Researcher: The target is a putative chromosome region maintenance protein from Ecdysozoa: MADQATKLLDFSEKLDINLLDNIVTCMYSGSGEQQKLAQEILTHLKEHPEAWTRVDTILEYSNNLQTKYFALQILEQVIKTRWKVLPRNQCDDKRFFNKKYIVA

The starting antibody Fv is: VH: QVQLVQSGSEVKKPGASVTVSCKASGYISPYAVIHWVRQAPGQGLEWIGWIILSIDWPNYGQKFEDRVSMTRETSISTAYMELRSLRSDDTAVYYCLTIRHREDGISVYWGQGTLVTVSS VL: DIQMTQSPSTLSASVGDRVTITCRASQTVNDYLAWYQQKPGKAPNILIYKTSNRANGVPARFSGGGSGTEFTLTISGLQPDDFATYYCQQSFDVRTTFGQGTKVEIK

Predicted structure:
């Protein structure tokens, strides 16, 4: 399990959506050491500098609601960070979102 | 391909400690899991623990929790295993290994093994 | 820790035989079950991962099966190179464990 789960952290590899769904399910519905492993992996994934590049793929291809919420947490974190550095002027939310969301 | 190269054989007295190193030559993911396994003479394989090369989060077998420490130096792609309070039944060949997962395949790379002899 | 028990401990067979080794887990390991081959003085080599998938370069005469708590390794048409010790390993739990081994000897 650990050897496969750490593949999620390797951004030089293609994202394995089924693996991600399994690890997310383990975090929410698991117990014991497996849940701790899932939590650790997903925390590192969410905090990865390139995590935002995975959001589109997760939202399009995952059939797991919890996994989609995880992807939205990544996106929310990126938006909140960028929002703090923006001027107080109003921003076009659609254009701002599309720039952040589409960049790959 | 990755090659795992371990430190040399050691002879120790009971109560001492030993540290075995495992260096990856060639490409290895910074998220690779390094497992440590031992084999006493004429006996089977015994898993000791694992650590992720770039993440300081080791996981130990119950038998070893009180006596083992696993660390790493990611910049030189090296993992370390220290076993403390050595006893004669710790005499074994110690292996590191890593598992490379691909979409349609798996490869397991073993180090050459390090003989640790504990004798009074 | 999840205990892995192999049977038999030793197996005598002839070239060309079909042999089956069994591995039993003390609790479910789903399909996270691997098989290794080890020859004297050498590190083990992986044969089978995730119950039934052959690792790269492993001959087709090796096959794995089972699920949950009961698993098998089958060698169809035993070759001289196959006389070795075989280990199962579960990697379902964070704390992985090996079976005690099965030695396949020439009859």
């Amino acid at each position: 399990m650990a050897d496969q789960a750490t593949k999620l952290l390797d951004f030089s590899e293609k994202l394995d959506i089924n693996l991600l769904d399994n690890i997310v399910t383990c975090m929410y519905s698991g117990s014991g050491e497996q849940q701790k492993l899932a939590q650790e992996i997903l925390t590192h994934l969410k905090e990865h500098p390139e995590a935002w590049t995975r959001v589109d793929t997760i939202l399009e291809y995952s059939n797991n609601l919890q996994t989609k919420y995880f992807a939205l947490q990544i996106l929310e974190q990126v938006i909140k960070t960028r929002w703090k550095v923006l001027p107080r002027n109003q921003c076009d939310d659609k254009r701002f979102f599309n720039k952040k969301y589409i960049v790959a | 391909q990755v090659q795992l190269v371990q430190s040399g054989s050691e002879v120790k007295k009971p109560g001492a400690s030993v540290t075995v190193s495992c260096k990856a030559s060639g490409y290895i993911s910074p998220y690779a899991v390094i497992h440590w396994v031992r084999q006493a003479p004429g006996q089977g394989l015994e898993w000791i623990g694992w650590i992720i090369l770039s993440i300081d989060w080791p996981n130990y077998g119950q038998k070893f929790e009180d006596r083992v420490s696993m660390t790493r130096e990611t910049s030189i792609s090296t993992a370390y295993m220290e076993l403390r309070s050595l006893r004669s039944d710790d005499t074994a060949v110690y292996y590191c290994l890593t598992i490379r997962h691909r979409e349609d395949g798996i490869s397991v790379y073993w180090g050459q093994g390090t003989l640790v002899t504990v004798s009074s | 820790d999840i205990q892995m028990t192999q049977s038999p401990s030793t197996l005598s067979a002839s070239v060309g035989d079909r042999v089956t080794i069994t591995c039993r887990a003390s609790q479910t390991v789903n399909d996270y079950l691997a098989w290794y081959q080890q020859k004297p003085g050498k590190a083990p080599n992986i044969l089978i991962y995730k119950t039934s998938n052959r690792a790269n370069g492993v001959p087709a005469r090796f096959s794995g099966g089972g699920s949950g708590t009961e698993f098998t390794l089958t060698i169809s048409g035993l070759q001289p190179d196959d006389f070795a010790t075989y280990y199962c390993q579960q990697s379902f739990d964070v704390r992985t464990t090996f079976g005690q081994g099965t030695k396949v000897e020439i009859k």

Modeller: All structures and binding outcomes here come from computational prediction, not from laboratory measurement.

Researcher: Numbering sequentially along the heavy (H:) and light (L:) chains, what does L:D93N in CDR-L3 do?

Modeller: Computed binding goes down, so the starting design remains the current lead. L:Asp93 only grazes target Gln34, and with the neutral asparagine the complex has no reliable predicted arrangement. So faint a contact does not explain the loss.

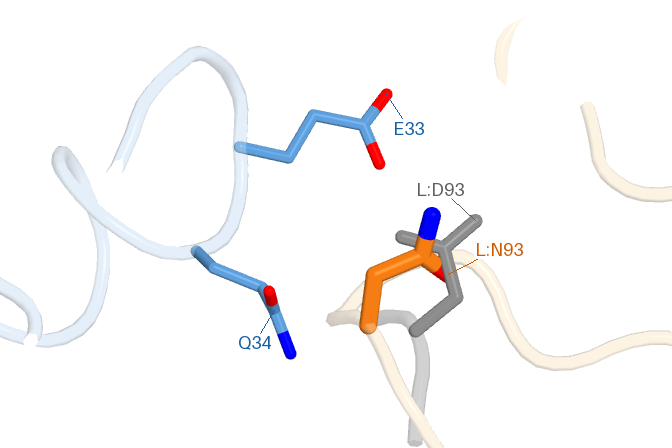
L:D93N is shown near target Glu33 and Gln34, with the old side chain gray, the new one orange and target residues blue. Dashes in these pictures mark polar contacts in a single prediction; a bond that most other predictions lack is treated as absent in the text.

Researcher: What about H:I99T + H:E103G, both in CDR-H3?

Modeller: This variant is predicted to bind better and becomes the current lead. H:Thr99 rests against target Asp3 as isoleucine did, but is smaller and more polar. H:Glu103 had no steady partner, whereas glycine brushes target Lys7 and Glu13. Threonine may suit the charged Asp3, and removing an acid may ease the approach to Glu13, but their contributions cannot be separated.

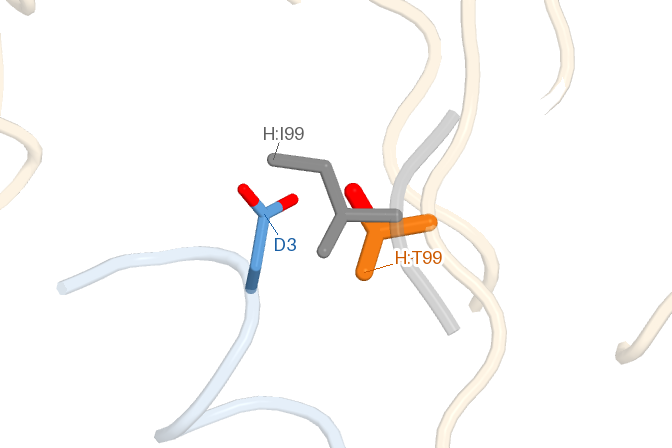
H:I99T is shown with target Asp3.

Researcher: How does H:H101Q + L:R95N, in CDR-H3 and CDR-L3, fare?

Modeller: It is far inferior by the score, and neither change is kept. In the current lead, H:His101 lies against target Asp3 and Lys7, and L:Arg95 forms a salt bridge with target Glu33. The variant cannot be placed with confidence. Losing the ring, the positive charge or both could be responsible.

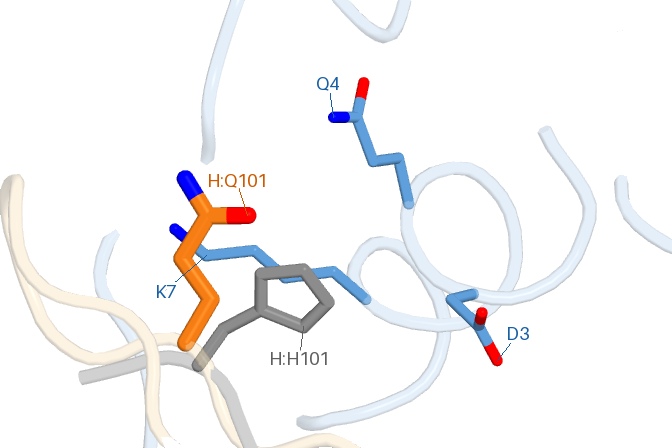
H:H101Q is shown with target Asp3, Gln4 and Lys7.

Researcher: And L:Y32L in CDR-L1?

Modeller: Computed binding goes up, making this the current lead. L:Tyr32 hardly reached target Gln4, while leucine settles against it, and L:Asp93 gains a hydrogen bond between its backbone and that of target Met1. In exchange, H:Thr99 and H:His101 lose their packing against target Asp3, and L:Phe92 loses its backbone hydrogen bond to target Gln34. The smaller side chain may let the target sit differently.

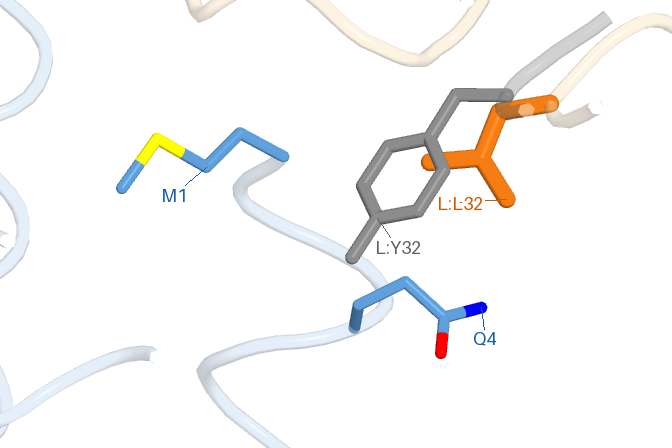
L:Y32L is shown with target Met1 and Gln4.

Researcher: What happens with H:Y31V in CDR-H1?

Modeller: It is expected to reduce affinity sharply, so tyrosine stays. H:Tyr31 lies against target Leu9 and His48, and the valine variant yields no trustworthy binding geometry. A short, branched side chain probably cannot span the surface that the ring covers.

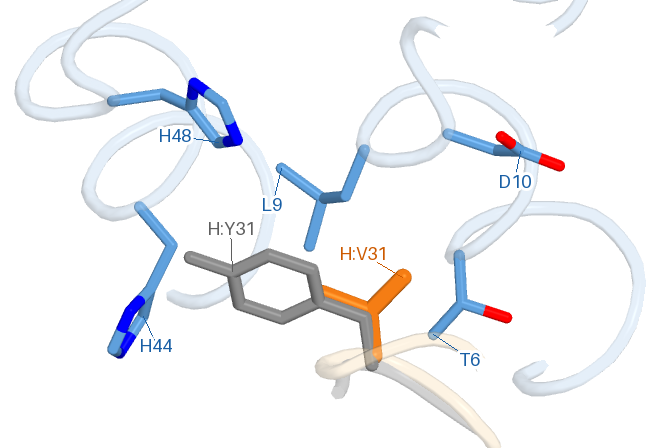
H:Y31V is overlaid on the earlier design's pose, with target Thr6, Leu9, Asp10, His44 and His48.

Researcher: What does H:R102F + L:R95N do in CDR-H3 and CDR-L3?

Modeller: The pair is predicted to bind far worse and is dropped. H:Arg102 only skims target Glu13, while L:Arg95 makes the salt bridge to target Glu33, and the variant's placement is uncertain. Both variants containing L:R95N fare badly, which casts suspicion on losing that bridge, although neither tests the change alone.

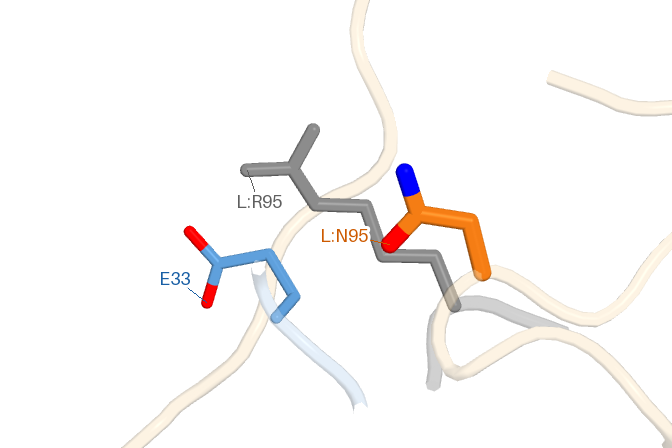
L:R95N is shown with target Glu33.

Researcher: How about L:L32E, back in CDR-L1?

Modeller: Computed binding is about the same, and the current lead keeps leucine. Glutamate makes only glancing contact with target Gln4, and H:His101 loses a hydrogen bond to the backbone of target Asp3. Since glutamate does about as well as leucine, the earlier gain may owe more to removing the bulky tyrosine than to close packing against Gln4.

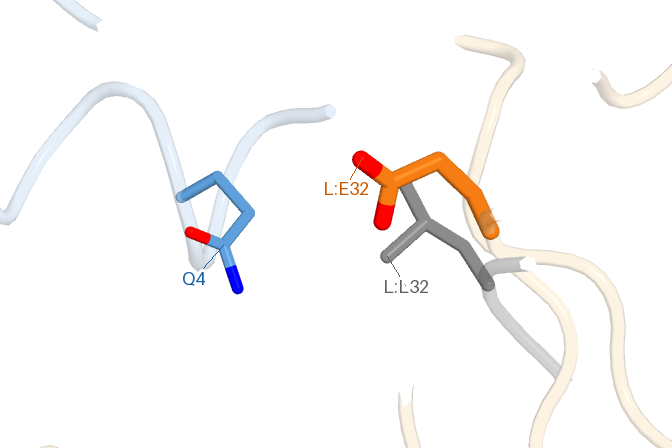
L:L32E is shown with target Gln4.

Researcher: What is the result of L:R95K in CDR-L3?

Modeller: It is expected to enhance affinity and is carried forward. Lysine preserves the salt bridge with target Glu33, and H:Asn59 gains a hydrogen bond to the same glutamate, while H:Trp57 stops packing against target Glu40. Lysine's compact charged tip may leave room for another partner at Glu33.

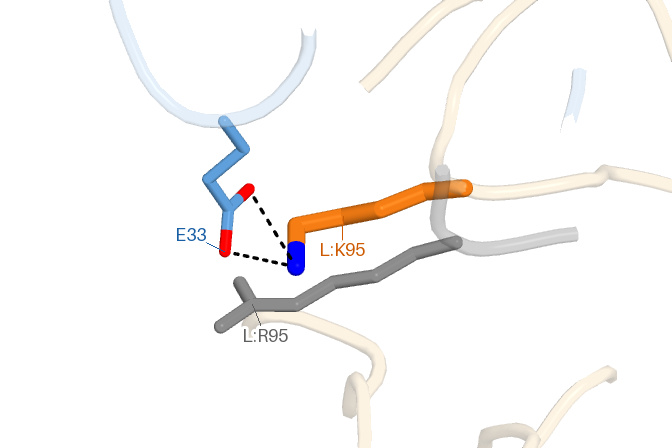
L:R95K is shown with target Glu33.

Researcher: And H:V33I + H:T99N, in CDR-H1 and CDR-H3?

Modeller: Computed binding goes down steeply, so the current lead stands. Locally the contacts look richer: H:Ile33 keeps valine's contacts with target Ala2 and Thr6 and adds Asp3, and H:Asn99 hydrogen bonds to Asp3, which threonine only grazed. Elsewhere some contacts form, but the hydrogen bonds from H:Asn59 to target Glu33 and from the H:Gly103 backbone to target Glu13 disappear, as does L:Leu32's packing against target Gln4. Extra bulk around Asp3 may shift the target away from those partners.

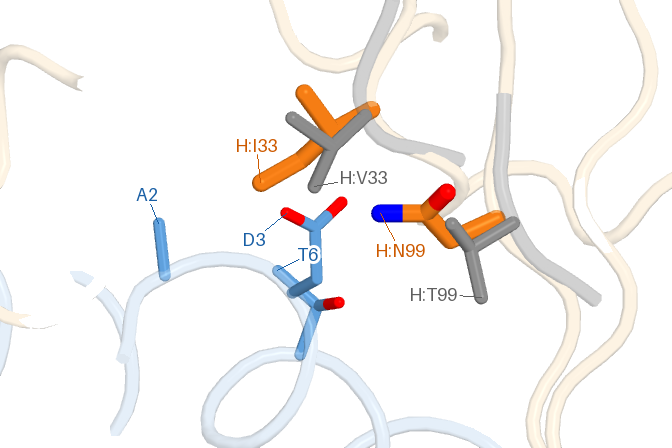
H:V33I + H:T99N is shown with target Ala2, Asp3 and Thr6.

Researcher: What about H:W57S + H:H101W, in CDR-H2 and CDR-H3?

Modeller: This variant is superior by the score and becomes the current lead. H:Trp57 leaned on target Lys36, whereas serine just brushes Lys36 and Glu40. H:Trp101 keeps histidine's contact with target Lys7 but not its hydrogen bond to the Asp3 backbone. A broad indole ring suits a lysine's long chain and positive charge, which may help, but the contacts alone do not explain the gain or show which change supplies it.

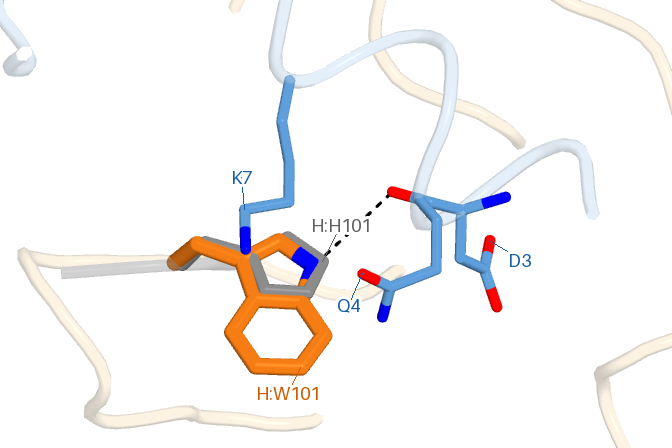
H:H101W is shown with target Asp3, Gln4 and Lys7.

Researcher: How does H:S54K + H:S107D, in the same loops, compare?

Modeller: It is about level by the score and is not adopted. H:Lys54, like serine, scarcely meets target His44, and neither serine nor aspartate at H:107 has a steady target contact. H:Trp101 picks up packing against target Gln4, with no evident benefit.

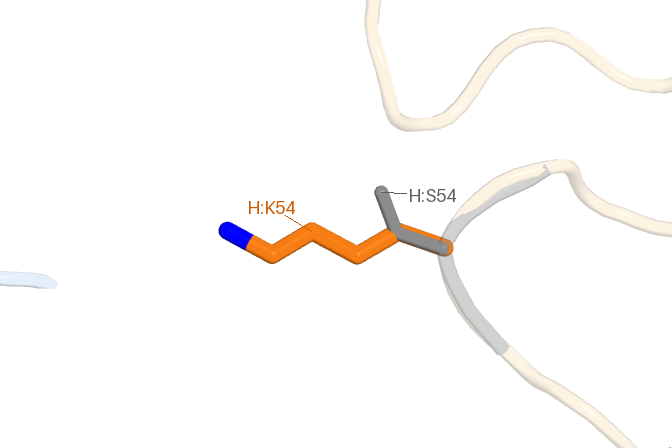
H:S54K is shown, with no target residue near enough to draw.

Researcher: What does H:N59D do in CDR-H2?

Modeller: It is predicted to bind far worse, so asparagine is retained. H:Asn59 hydrogen bonds to target Glu33, and aspartate puts a negative charge beside that acid instead. L:Leu32 also loses its packing against target Gln4, and L:Asp93 its backbone bond with target Met1. Asparagine and aspartate are almost the same size, so charge repulsion is the likely cause.

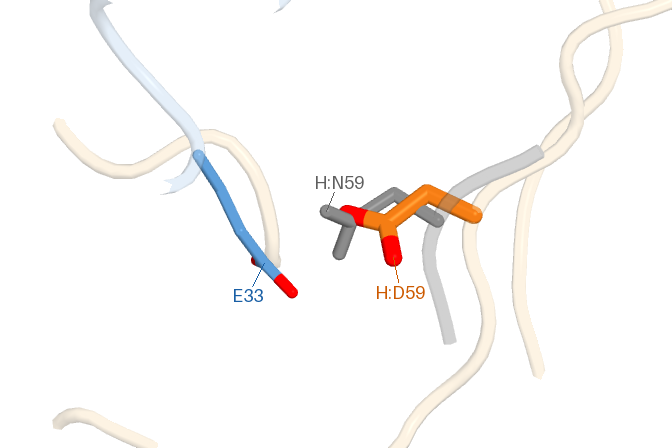
H:N59D is shown with target Glu33.

Researcher: And H:P30T in CDR-H1?

Modeller: Computed binding is essentially unchanged, and proline stays. Neither residue makes steady contact with the target, and the loop does not appear to depend on proline's rigidity here.

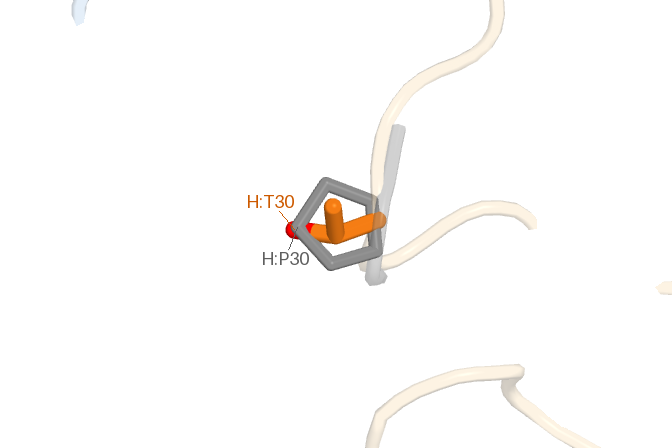
H:P30T is shown, with no target residue within drawing range.

Researcher: What happens with H:Y31W + L:S91A, in CDR-H1 and CDR-L3?

Modeller: The pair is expected to reduce affinity greatly and is set aside. H:Tyr31 now lies against target Leu9 and His44. Tryptophan keeps Leu9 and adds a hydrogen bond to its backbone, but loses His44. L:Ala91 preserves serine's backbone bond with target Met1. The larger ring may fit poorly, though loss of the serine hydroxyl could also matter.

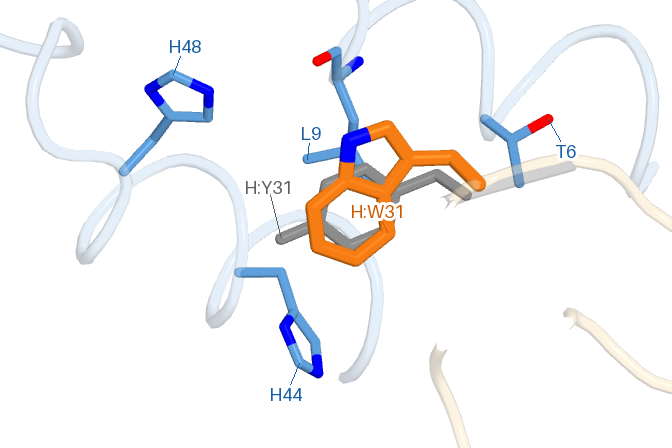
H:Y31W is shown with target Thr6, Leu9, His44 and His48.

Researcher: How about H:I28S in CDR-H1?

Modeller: It is predicted to bind about equally well, leaving the current lead in place. Neither the hydrophobic isoleucine nor the small, polar serine holds a contact with the target, which probably explains the indifference.

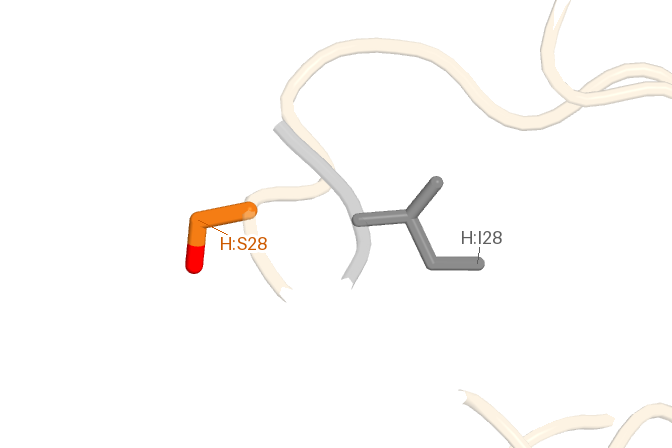
H:I28S is shown, with no target residue close enough to include.

Researcher: And H:S54K + L:T51A, in CDR-H2 and CDR-L2?

Modeller: Computed binding holds about steady, and neither change is kept. H:Lys54 again only grazes target His44, as serine does, and L:51 has no steady target contact as threonine or alanine. H:Tyr31 gains a hydrogen bond to His44 without a clear effect.

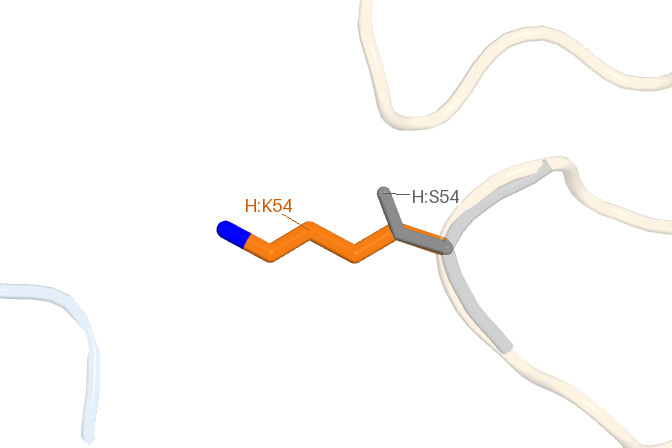
H:S54K is shown in this variant, with no target residue near enough to draw.

Researcher: Which design is best overall?

Modeller: The one carrying H:W57S + H:I99T + H:H101W + H:E103G + L:Y32L + L:R95K. It is predicted to bind far better than the start, with a confidently modelled interface. Its sequence is: VH: QVQLVQSGSEVKKPGASVTVSCKASGYISPYAVIHWVRQAPGQGLEWIGWIILSIDSPNYGQKFEDRVSMTRETSISTAYMELRSLRSDDTAVYYCLTTRWRGDGISVYWGQGTLVTVSS VL: DIQMTQSPSTLSASVGDRVTITCRASQTVNDLLAWYQQKPGKAPNILIYKTSNRANGVPARFSGGGSGTEFTLTISGLQPDDFATYYCQQSFDVKTTFGQGTKVEIK

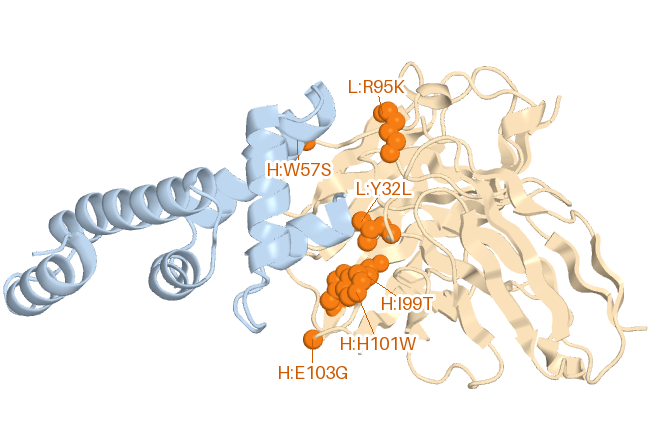
The whole final complex is shown with the target pale blue, the binder pale orange and the side chains that differ from the start as orange spheres.

Researcher: What does this target want from a binder?

Modeller: The predictions favor meeting target Glu33 with a positive charge at L:95, lysine over arginine, and a neutral hydrogen bond donor at H:59. They also favor tyrosine at H:31, against target Leu9 and His44.

The target's N-terminal stretch carries much of the remaining interface. The backbones of L:Ser91 and L:Asp93 hold its Met1, H:His35 hydrogen bonds to its Asp3, and the hydrophobic H:Val33, H:Trp50 and H:Ile52 cover its Ala2 and Thr6. Beside target Gln4, L:32 does better with something smaller than tyrosine. H:Trp101 against target Lys7, H:Gly103 beside target Glu13, H:Thr99 and H:Ser57 belong to favored pairs of changes, so their individual worth is unknown.

The predictions argue against an acid at H:59 or valine at H:31 and, less certainly, against a neutral L:95, tryptophan at H:31, or added bulk at H:33 and H:99 together. The changes tried at the peripheral H:28, H:30, H:54, H:107 and L:51 make little difference to computed binding.